Substitutions in an antibody Fv against a Sel1 repeat protein

The target was a Sel1 domain protein repeat-containing protein, and the sequence used may represent a single domain of it. Its modelled binding site was largely helical and mixed acidic side chains with exposed hydrophobic ones.

Target sequence: MGKYFLREREIAEPDAANAWFAYAEGHGMDIPKAISIWEDAATQEGADSRRAVGQAGIRIDLADTGHPGLRPESRDG

Starting antibody Fv: VH: EVQLVQSGAEVKKPGSSVKVSCKASGTNFFFNYISWVRQAPGQGLEWMGEIAAGDGDTYYAQKFQGRVTITADESTSTAYMELSSLRSEDTAVYYCAKSHRGLPDLFDYWGQGTLVTVSS VL: NFMLTQPHSVSESPGKTVTISCTRSSGSIGSNFVQWYQQRPGSAPTTVIWRNDTRPSGVPDRFSGSIDSSSNSASLTISGLKTEDEADYYCQSYDSSLHTHVFGGGTKLTVL

Modelled complex:
């Protein structure tokens, strides 16, 4: 699991996700779209999604060897 | 596209157990809670319990405590619900439903349902 | 913990408006968000309202949700009723302190 920061304070991933969903809802984004962006932001290929969540003050430091579910190719089924 | 696909219908005898599967796709399984909700014929929706797929923590409705076991296999993105000591009143459609752990209050996707019939 | 109580059935004519109530037995209705699900015969539930009053994409704007602290209830309102709205409707809340979900008993909507 990577590290999550809100306005540069480290917080737990669920709290960061909740902050993103509140920001996204306040800007009129559909909840399924906000979830998709959040999940993509945790992938190696999710740089655009990490930029999007950055507008809510959230920074994600990816872990190269994190839990198997953090990388697309390491998700077993 | 997010999908939850459940295993097929089962016919069981009283006193036996049933295990229903729920395979998630199109979503990161680690970020989800998987709930199990049942519906007896002509009746309402009844929440049974949930698992935090990312860490394996489980929560059960008090009515089902001791008879239900919910598990998850992250390698296959599949959650399971096992109900033991089956009785005729356990005849129901069993649904899985997911929530994102950052929005635990709502179910955003549901499985198609699995009919479990308990009869002698 | 708390229960959510719905009327067993409601009926109304096409083009009219119906309101389905969801009354909370203890604690405040405002303490936990209320969701609404539609279930057609033989189908899984689908969400029509999230978090009191938010429509998922694809849900017609004739569906709306509200809460009322004075009656300690939530409401689903469907205006411009269509025959396709005939379904069962459930309210639901999540108690984060107990990690439990509570469903209302369900309301059968008949469109005559």

Every structure and outcome here was computed rather than measured, with effects on binding read from the interfaces of predicted complexes. HC and LC mark the antibody's heavy and light chains, each numbered sequentially, and residues without either prefix belong to the target.

In the starting model, HC Thr27, HC Asn28 and HC Phe31 of the CDR-H1 loop gathered around target Glu39. CDR-H3, from HC His100 to HC Leu103, reached Glu13, Pro14, Asn18, Phe21 and Ile35, while the light chain met Glu25, Asp30, Ile31 and Pro32. Each round made one substitution in the best design so far, called the parent, and was compared with that design.

In round 1, HC p.Phe31Asn decreased predicted affinity. The CDR-H1 phenyl ring had rested against target Met1, Glu13, Glu39 and Ala42, whereas the asparagine variant could not be placed reliably. A small polar amide probably could not replace such a broad packing surface, which can cover even the carbon stems of glutamates. The parent was kept.

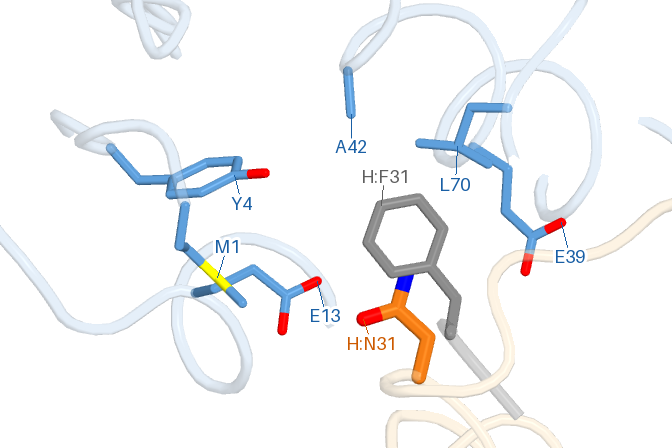
HC p.Phe31Asn, with the old side chain in gray, the new one in orange, and target residues including Met1, Glu13, Glu39 and Ala42 in blue. The close-ups each come from a single predicted structure, whose polar contacts are dashed; the text follows the consensus of the predictions, so the two can differ.

Round 2 tried HC p.Arg101Phe, which was computed to be unfavorable. This CDR-H3 arginine had formed a salt bridge with target Glu13 and leaned on Pro14. The variant gave no dependable pose and was dropped. A flexible, positive side chain plausibly suited this acidic neighborhood better than a rigid, neutral ring.

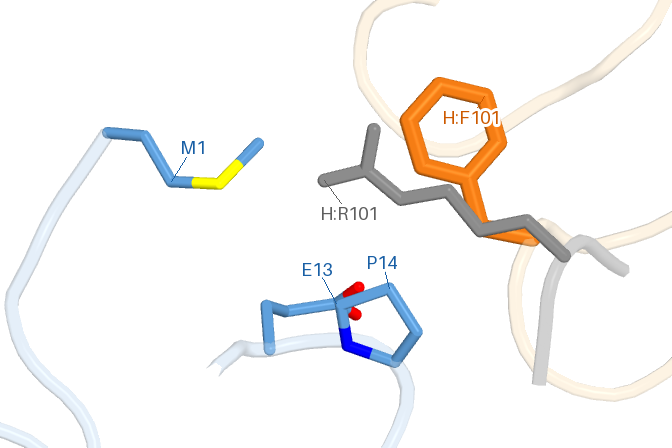
HC p.Arg101Phe beside target Met1, Glu13 and Pro14.

With HC p.Phe30Tyr in round 3, predicted binding was essentially unchanged. The phenylalanine, in CDR-H1, had made no consistent contact. Tyrosine reached target Met1, but neighboring HC Phe31 lost its own contact with that residue, so the two changes may have cancelled. The starting design remained the parent.

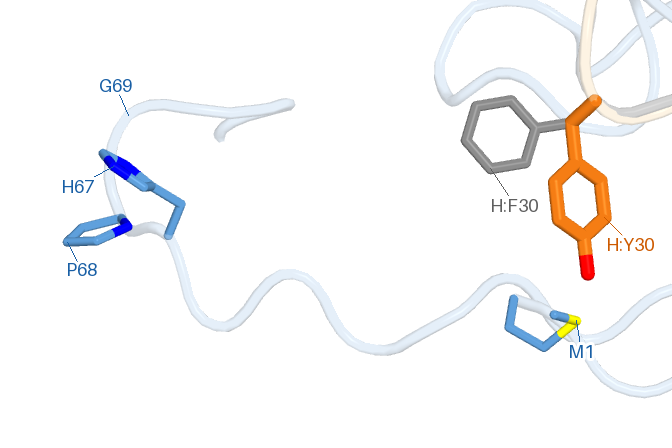
HC p.Phe30Tyr with target Met1, His67, Pro68 and Gly69.

HC p.Gly26Arg, in round 4, was predicted to be damaging. The CDR-H1 glycine had only grazed target Glu39, and the arginine variant had no trustworthy placement. So faint a contact did not explain the result, although glycine may have allowed a backbone shape that the loop needed. Glycine stayed.

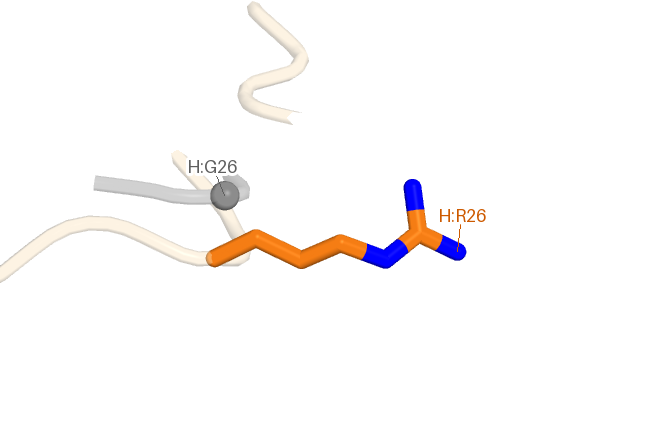
HC p.Gly26Arg, with no target residue near enough to be drawn.

Round 5 introduced HC p.Asn28Thr, and predicted affinity increased. Threonine preserved the backbone hydrogen bond and the packing that asparagine had made with target Glu39, and it added a contact with Leu70. Its methyl group may have offered leucine a better partner than an amide could. Although LC Ser57 lost its backbone hydrogen bond to Asp30, this variant became the parent.

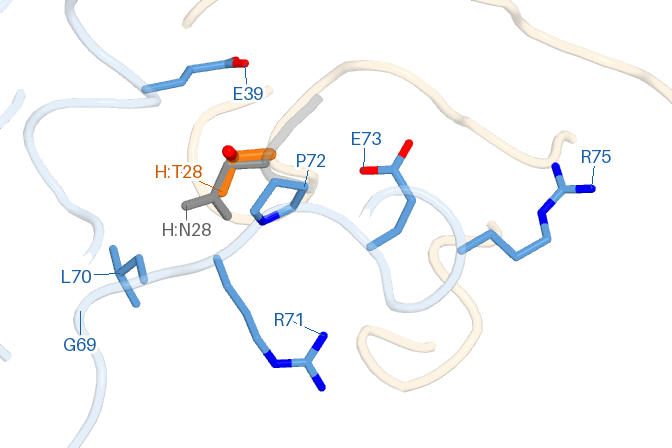
HC p.Asn28Thr among target residues including Glu39, Gly69, Leu70 and Arg71.

In round 6, HC p.Thr27Asn sharply reduced predicted binding. The threonine had been hydrogen-bonded to target Glu39, and no reliable complex emerged with asparagine. Asparagine can also donate hydrogen bonds, so the reach of the hydroxyl or the branched shape of threonine probably mattered more than polarity alone. The substitution was discarded.

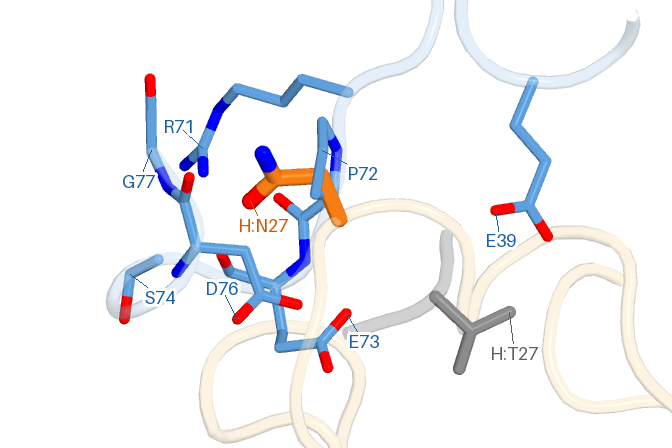
HC p.Thr27Asn laid onto the parent's pose, near target residues including Glu39, Arg71 and Pro72.

HC p.His100Val was computed to be highly unfavorable in round 7. Histidine had lain against target Phe21 and Ile35, while the valine variant's position was uncertain. Those hydrophobic partners might seem to invite valine, but its short, branched side chain may have lacked the reach and flat face of the imidazole ring. Histidine was retained.

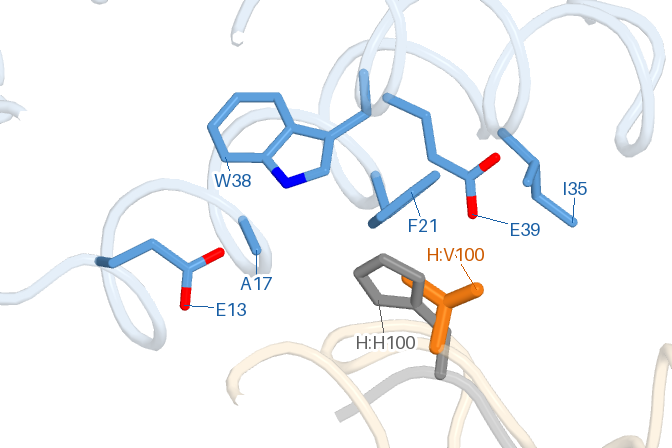
HC p.His100Val with target residues including Ala17, Phe21, Ile35 and Trp38.

The substitution in round 8, HC p.Phe30Arg, was predicted to be advantageous. In the current parent, HC Phe30 touched target Met1 and Leu70. Arginine kept only Met1, and the antibody shifted on the target. HC Thr28 exchanged its packing against Glu39 for a further hydrogen bond, and HC Phe31 gained Trp38. Meanwhile, HC His100 let go of Ile35 and HC Arg101 lost its salt bridge to Glu13.

Arginine can pack through its carbon stem while carrying a charge that may suit an acidic surface. It formed no salt bridge here, however, and with so much rearranged, the gain could not be assigned to one contact. The new parent carried HC p.Asn28Thr + p.Phe30Arg.

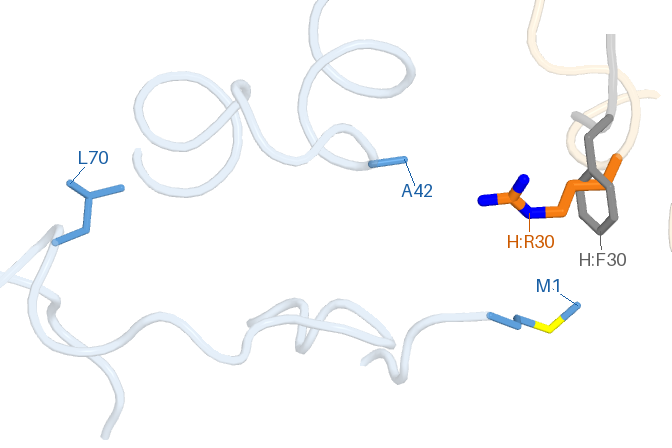
HC p.Phe30Arg beside target Met1, Ala42 and Leu70.

Round 9 tested HC p.Thr27Tyr, and predicted affinity decreased steeply. Threonine's hydrogen bond to target Glu39 was again at stake, and the variant could not be positioned with confidence. Tyrosine has a hydroxyl too, but holds it much farther from the backbone. Together with the asparagine result, this suggested a need for a compact donor, and threonine stayed.

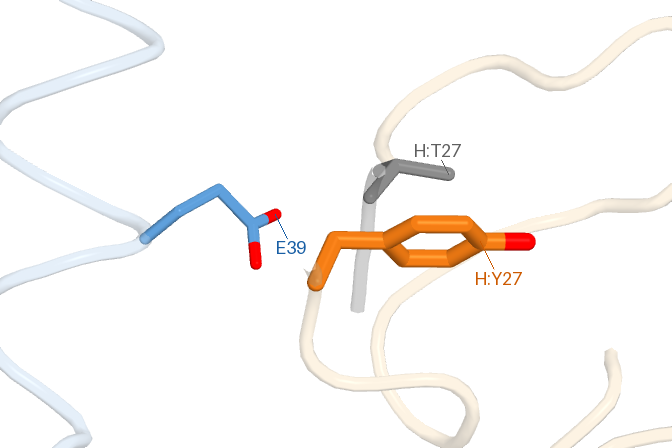
HC p.Thr27Tyr with target Glu39.

In round 10, HC p.Gly102Val was predicted to be severely damaging. The glycine backbone had formed a hydrogen bond with target Asn18, whereas valine yielded no credible pose. A backbone bond requires close approach, and a branched side chain could have obstructed that approach or distorted CDR-H3. The parent stood.

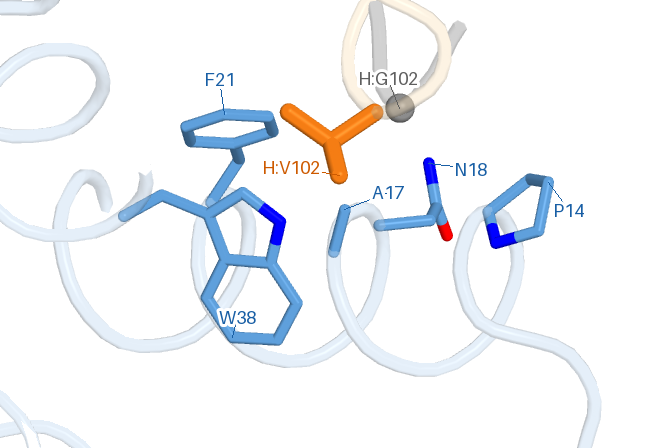
HC p.Gly102Val superimposed on the parent's pose, with target Pro14, Ala17, Asn18, Phe21 and Trp38.

HC p.Leu103Lys greatly reduced predicted binding in round 11's parent background only if placed there; the order of rounds continued instead as follows.

Round 11 made HC p.Phe31Leu, which was computed to be strongly unfavorable. In this parent the ring contacted target Glu13, Trp38, Glu39 and Ala42, and the leucine variant had no reliable placement. Since asparagine had also fared poorly, the size and flatness of the ring probably mattered beyond its hydrophobicity. Phenylalanine was kept.

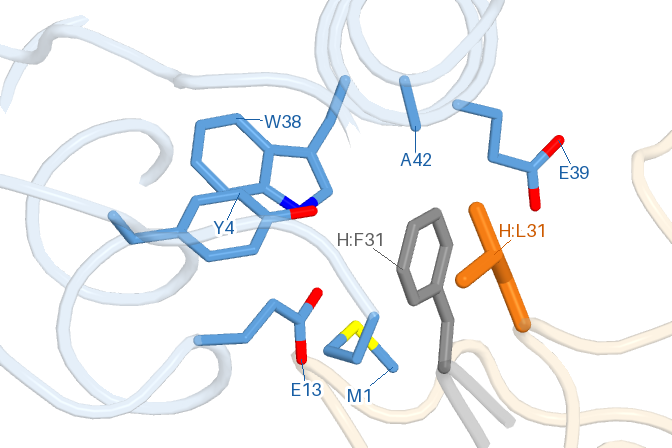
HC p.Phe31Leu among target residues including Glu13, Trp38, Glu39 and Ala42.

With HC p.Leu103Lys, tried in round 12, predicted binding was greatly reduced. This CDR-H3 leucine had nestled against target Phe21 and Ile35, but the lysine complex was too uncertain to interpret. Burying a charge against two nonpolar side chains would be expected to cost hydration with little in return. Leucine remained.

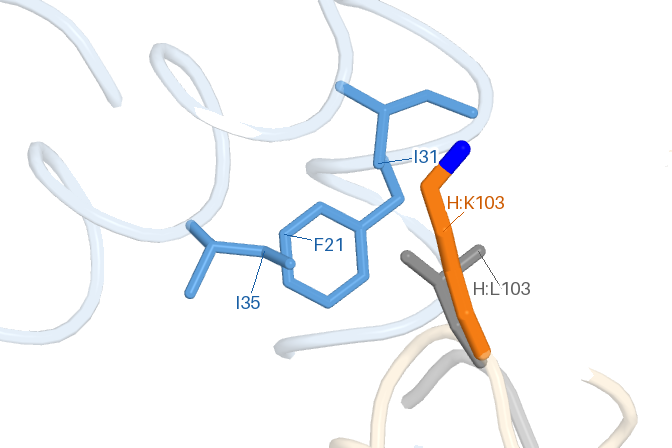
HC p.Leu103Lys overlaid on the parent's pose, with target Phe21, Ile31 and Ile35.

LC p.Arg51Asn, in round 13, caused a large decrease in predicted affinity. The CDR-L2 arginine had only brushed target Glu25 and Ile31, and the variant lacked a dependable pose. Those slight contacts did not account for the loss. Longer-range attraction to the acidic surface, or support for nearby loops, might have contributed. The parent was retained.

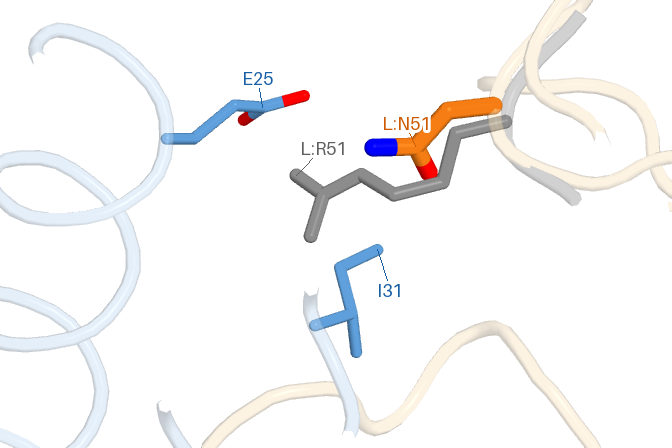
LC p.Arg51Asn laid onto the parent's pose, beside target Glu25 and Ile31.

Round 14 brought HC p.Asn32Tyr, which was predicted to be very damaging. This CDR-H1 asparagine had no persistent target contact, and the tyrosine variant could not be modelled confidently, so the contacts offered no explanation. One possibility was that the bulky ring disturbed the loop next to HC Phe31. It was not carried forward.

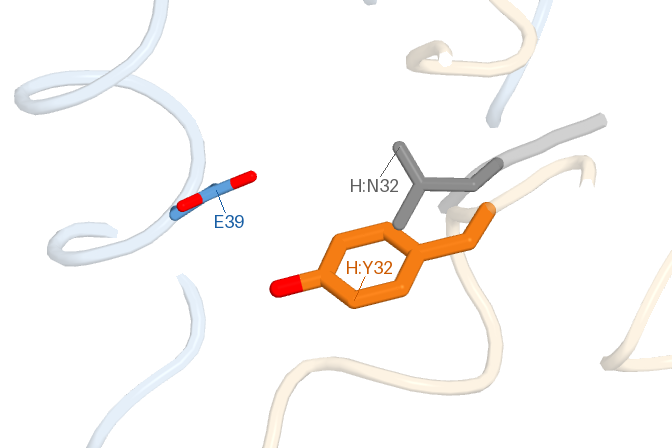
HC p.Asn32Tyr near target Glu39.

In round 15, HC p.Phe31Arg reduced predicted binding by a wide margin. The parent's packing against target Glu13, Trp38, Glu39 and Ala42 gave way to an uncertain pose, even though two glutamates were available to a positive charge. Polar, aliphatic and charged replacements had all lost to phenylalanine, pointing to a preference for its aromatic shape. The ring stayed.

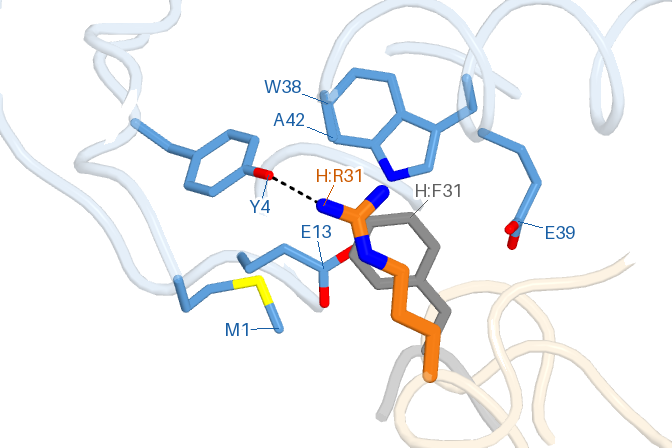
HC p.Phe31Arg with target residues including Glu13, Trp38, Glu39 and Ala42.

Round 16 tried LC p.Pro56Tyr, which was computed to be highly favorable. The CDR-L2 proline had made no lasting contact, whereas tyrosine lay against target Pro32. Aromatic faces often pack well with proline rings, which may explain part of the gain, and removing the antibody's proline may also have let the loop adjust. LC Ser57 gained contact with Pro32, LC Trp50 traded Pro32 for Glu25, and HC Thr28 returned to packing against Glu39 in place of its extra hydrogen bond. The substitution was kept.

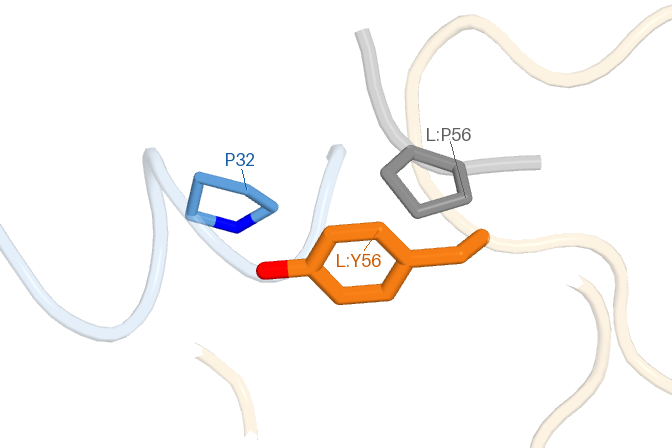
LC p.Pro56Tyr beside target Pro32.

The best design overall combined HC p.Asn28Thr + HC p.Phe30Arg + LC p.Pro56Tyr. Its predicted binding was greatly improved over the start, and its interface was modelled with confidence.

Final antibody Fv: VH: EVQLVQSGAEVKKPGSSVKVSCKASGTTFRFNYISWVRQAPGQGLEWMGEIAAGDGDTYYAQKFQGRVTITADESTSTAYMELSSLRSEDTAVYYCAKSHRGLPDLFDYWGQGTLVTVSS VL: NFMLTQPHSVSESPGKTVTISCTRSSGSIGSNFVQWYQQRPGSAPTTVIWRNDTRYSGVPDRFSGSIDSSSNSASLTISGLKTEDEADYYCQSYDSSLHTHVFGGGTKLTVL

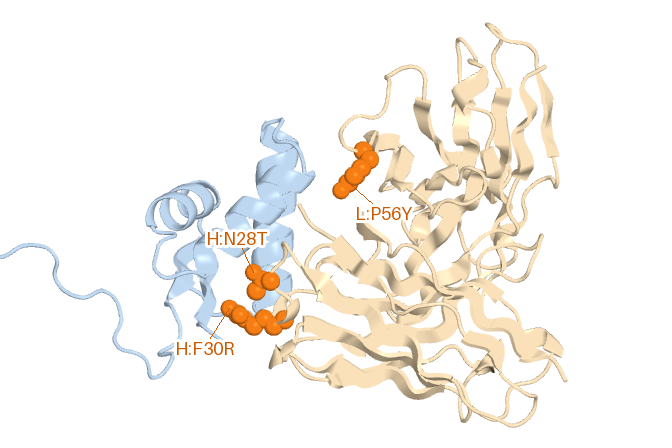
The whole final complex, with the target in pale blue, the antibody in pale orange, and side chains that differ from the start as orange spheres.

Taken together, the predictions favored a binder that engaged this target in three areas. Around target Glu39, they favored a compact hydrogen-bond donor at HC Thr27, a threonine that packed and bonded through its backbone at HC Thr28, and an aromatic ring at HC Phe31 spanning Met1, Glu13, Trp38, Glu39 and Ala42. Beside Met1, HC Arg30 was preferred to phenylalanine. In CDR-H3, they favored the ring of HC His100 against Phe21, the long side chain of HC Arg101 against Pro14, HC Gly102 for the backbone bond to Asn18, and nonpolar HC Leu103 over Phe21 and Ile35. On the light chain, they favored aromatic LC Tyr56 against Pro32, accompanied by framework residue LC Trp50 on Glu25 and Ile31 and by LC Ser57 hydrogen-bonded to Asp30.

The predictions disfavored larger side chains at HC Gly26, HC Thr27, HC Asn32 and HC Gly102, loss of the rings at HC Phe31 and HC His100, and the neutral replacements tried at HC Arg101 and LC Arg51. Despite the target's acidity, they also disfavored positive charge in place of the hydrophobic packing of HC Phe31 or HC Leu103.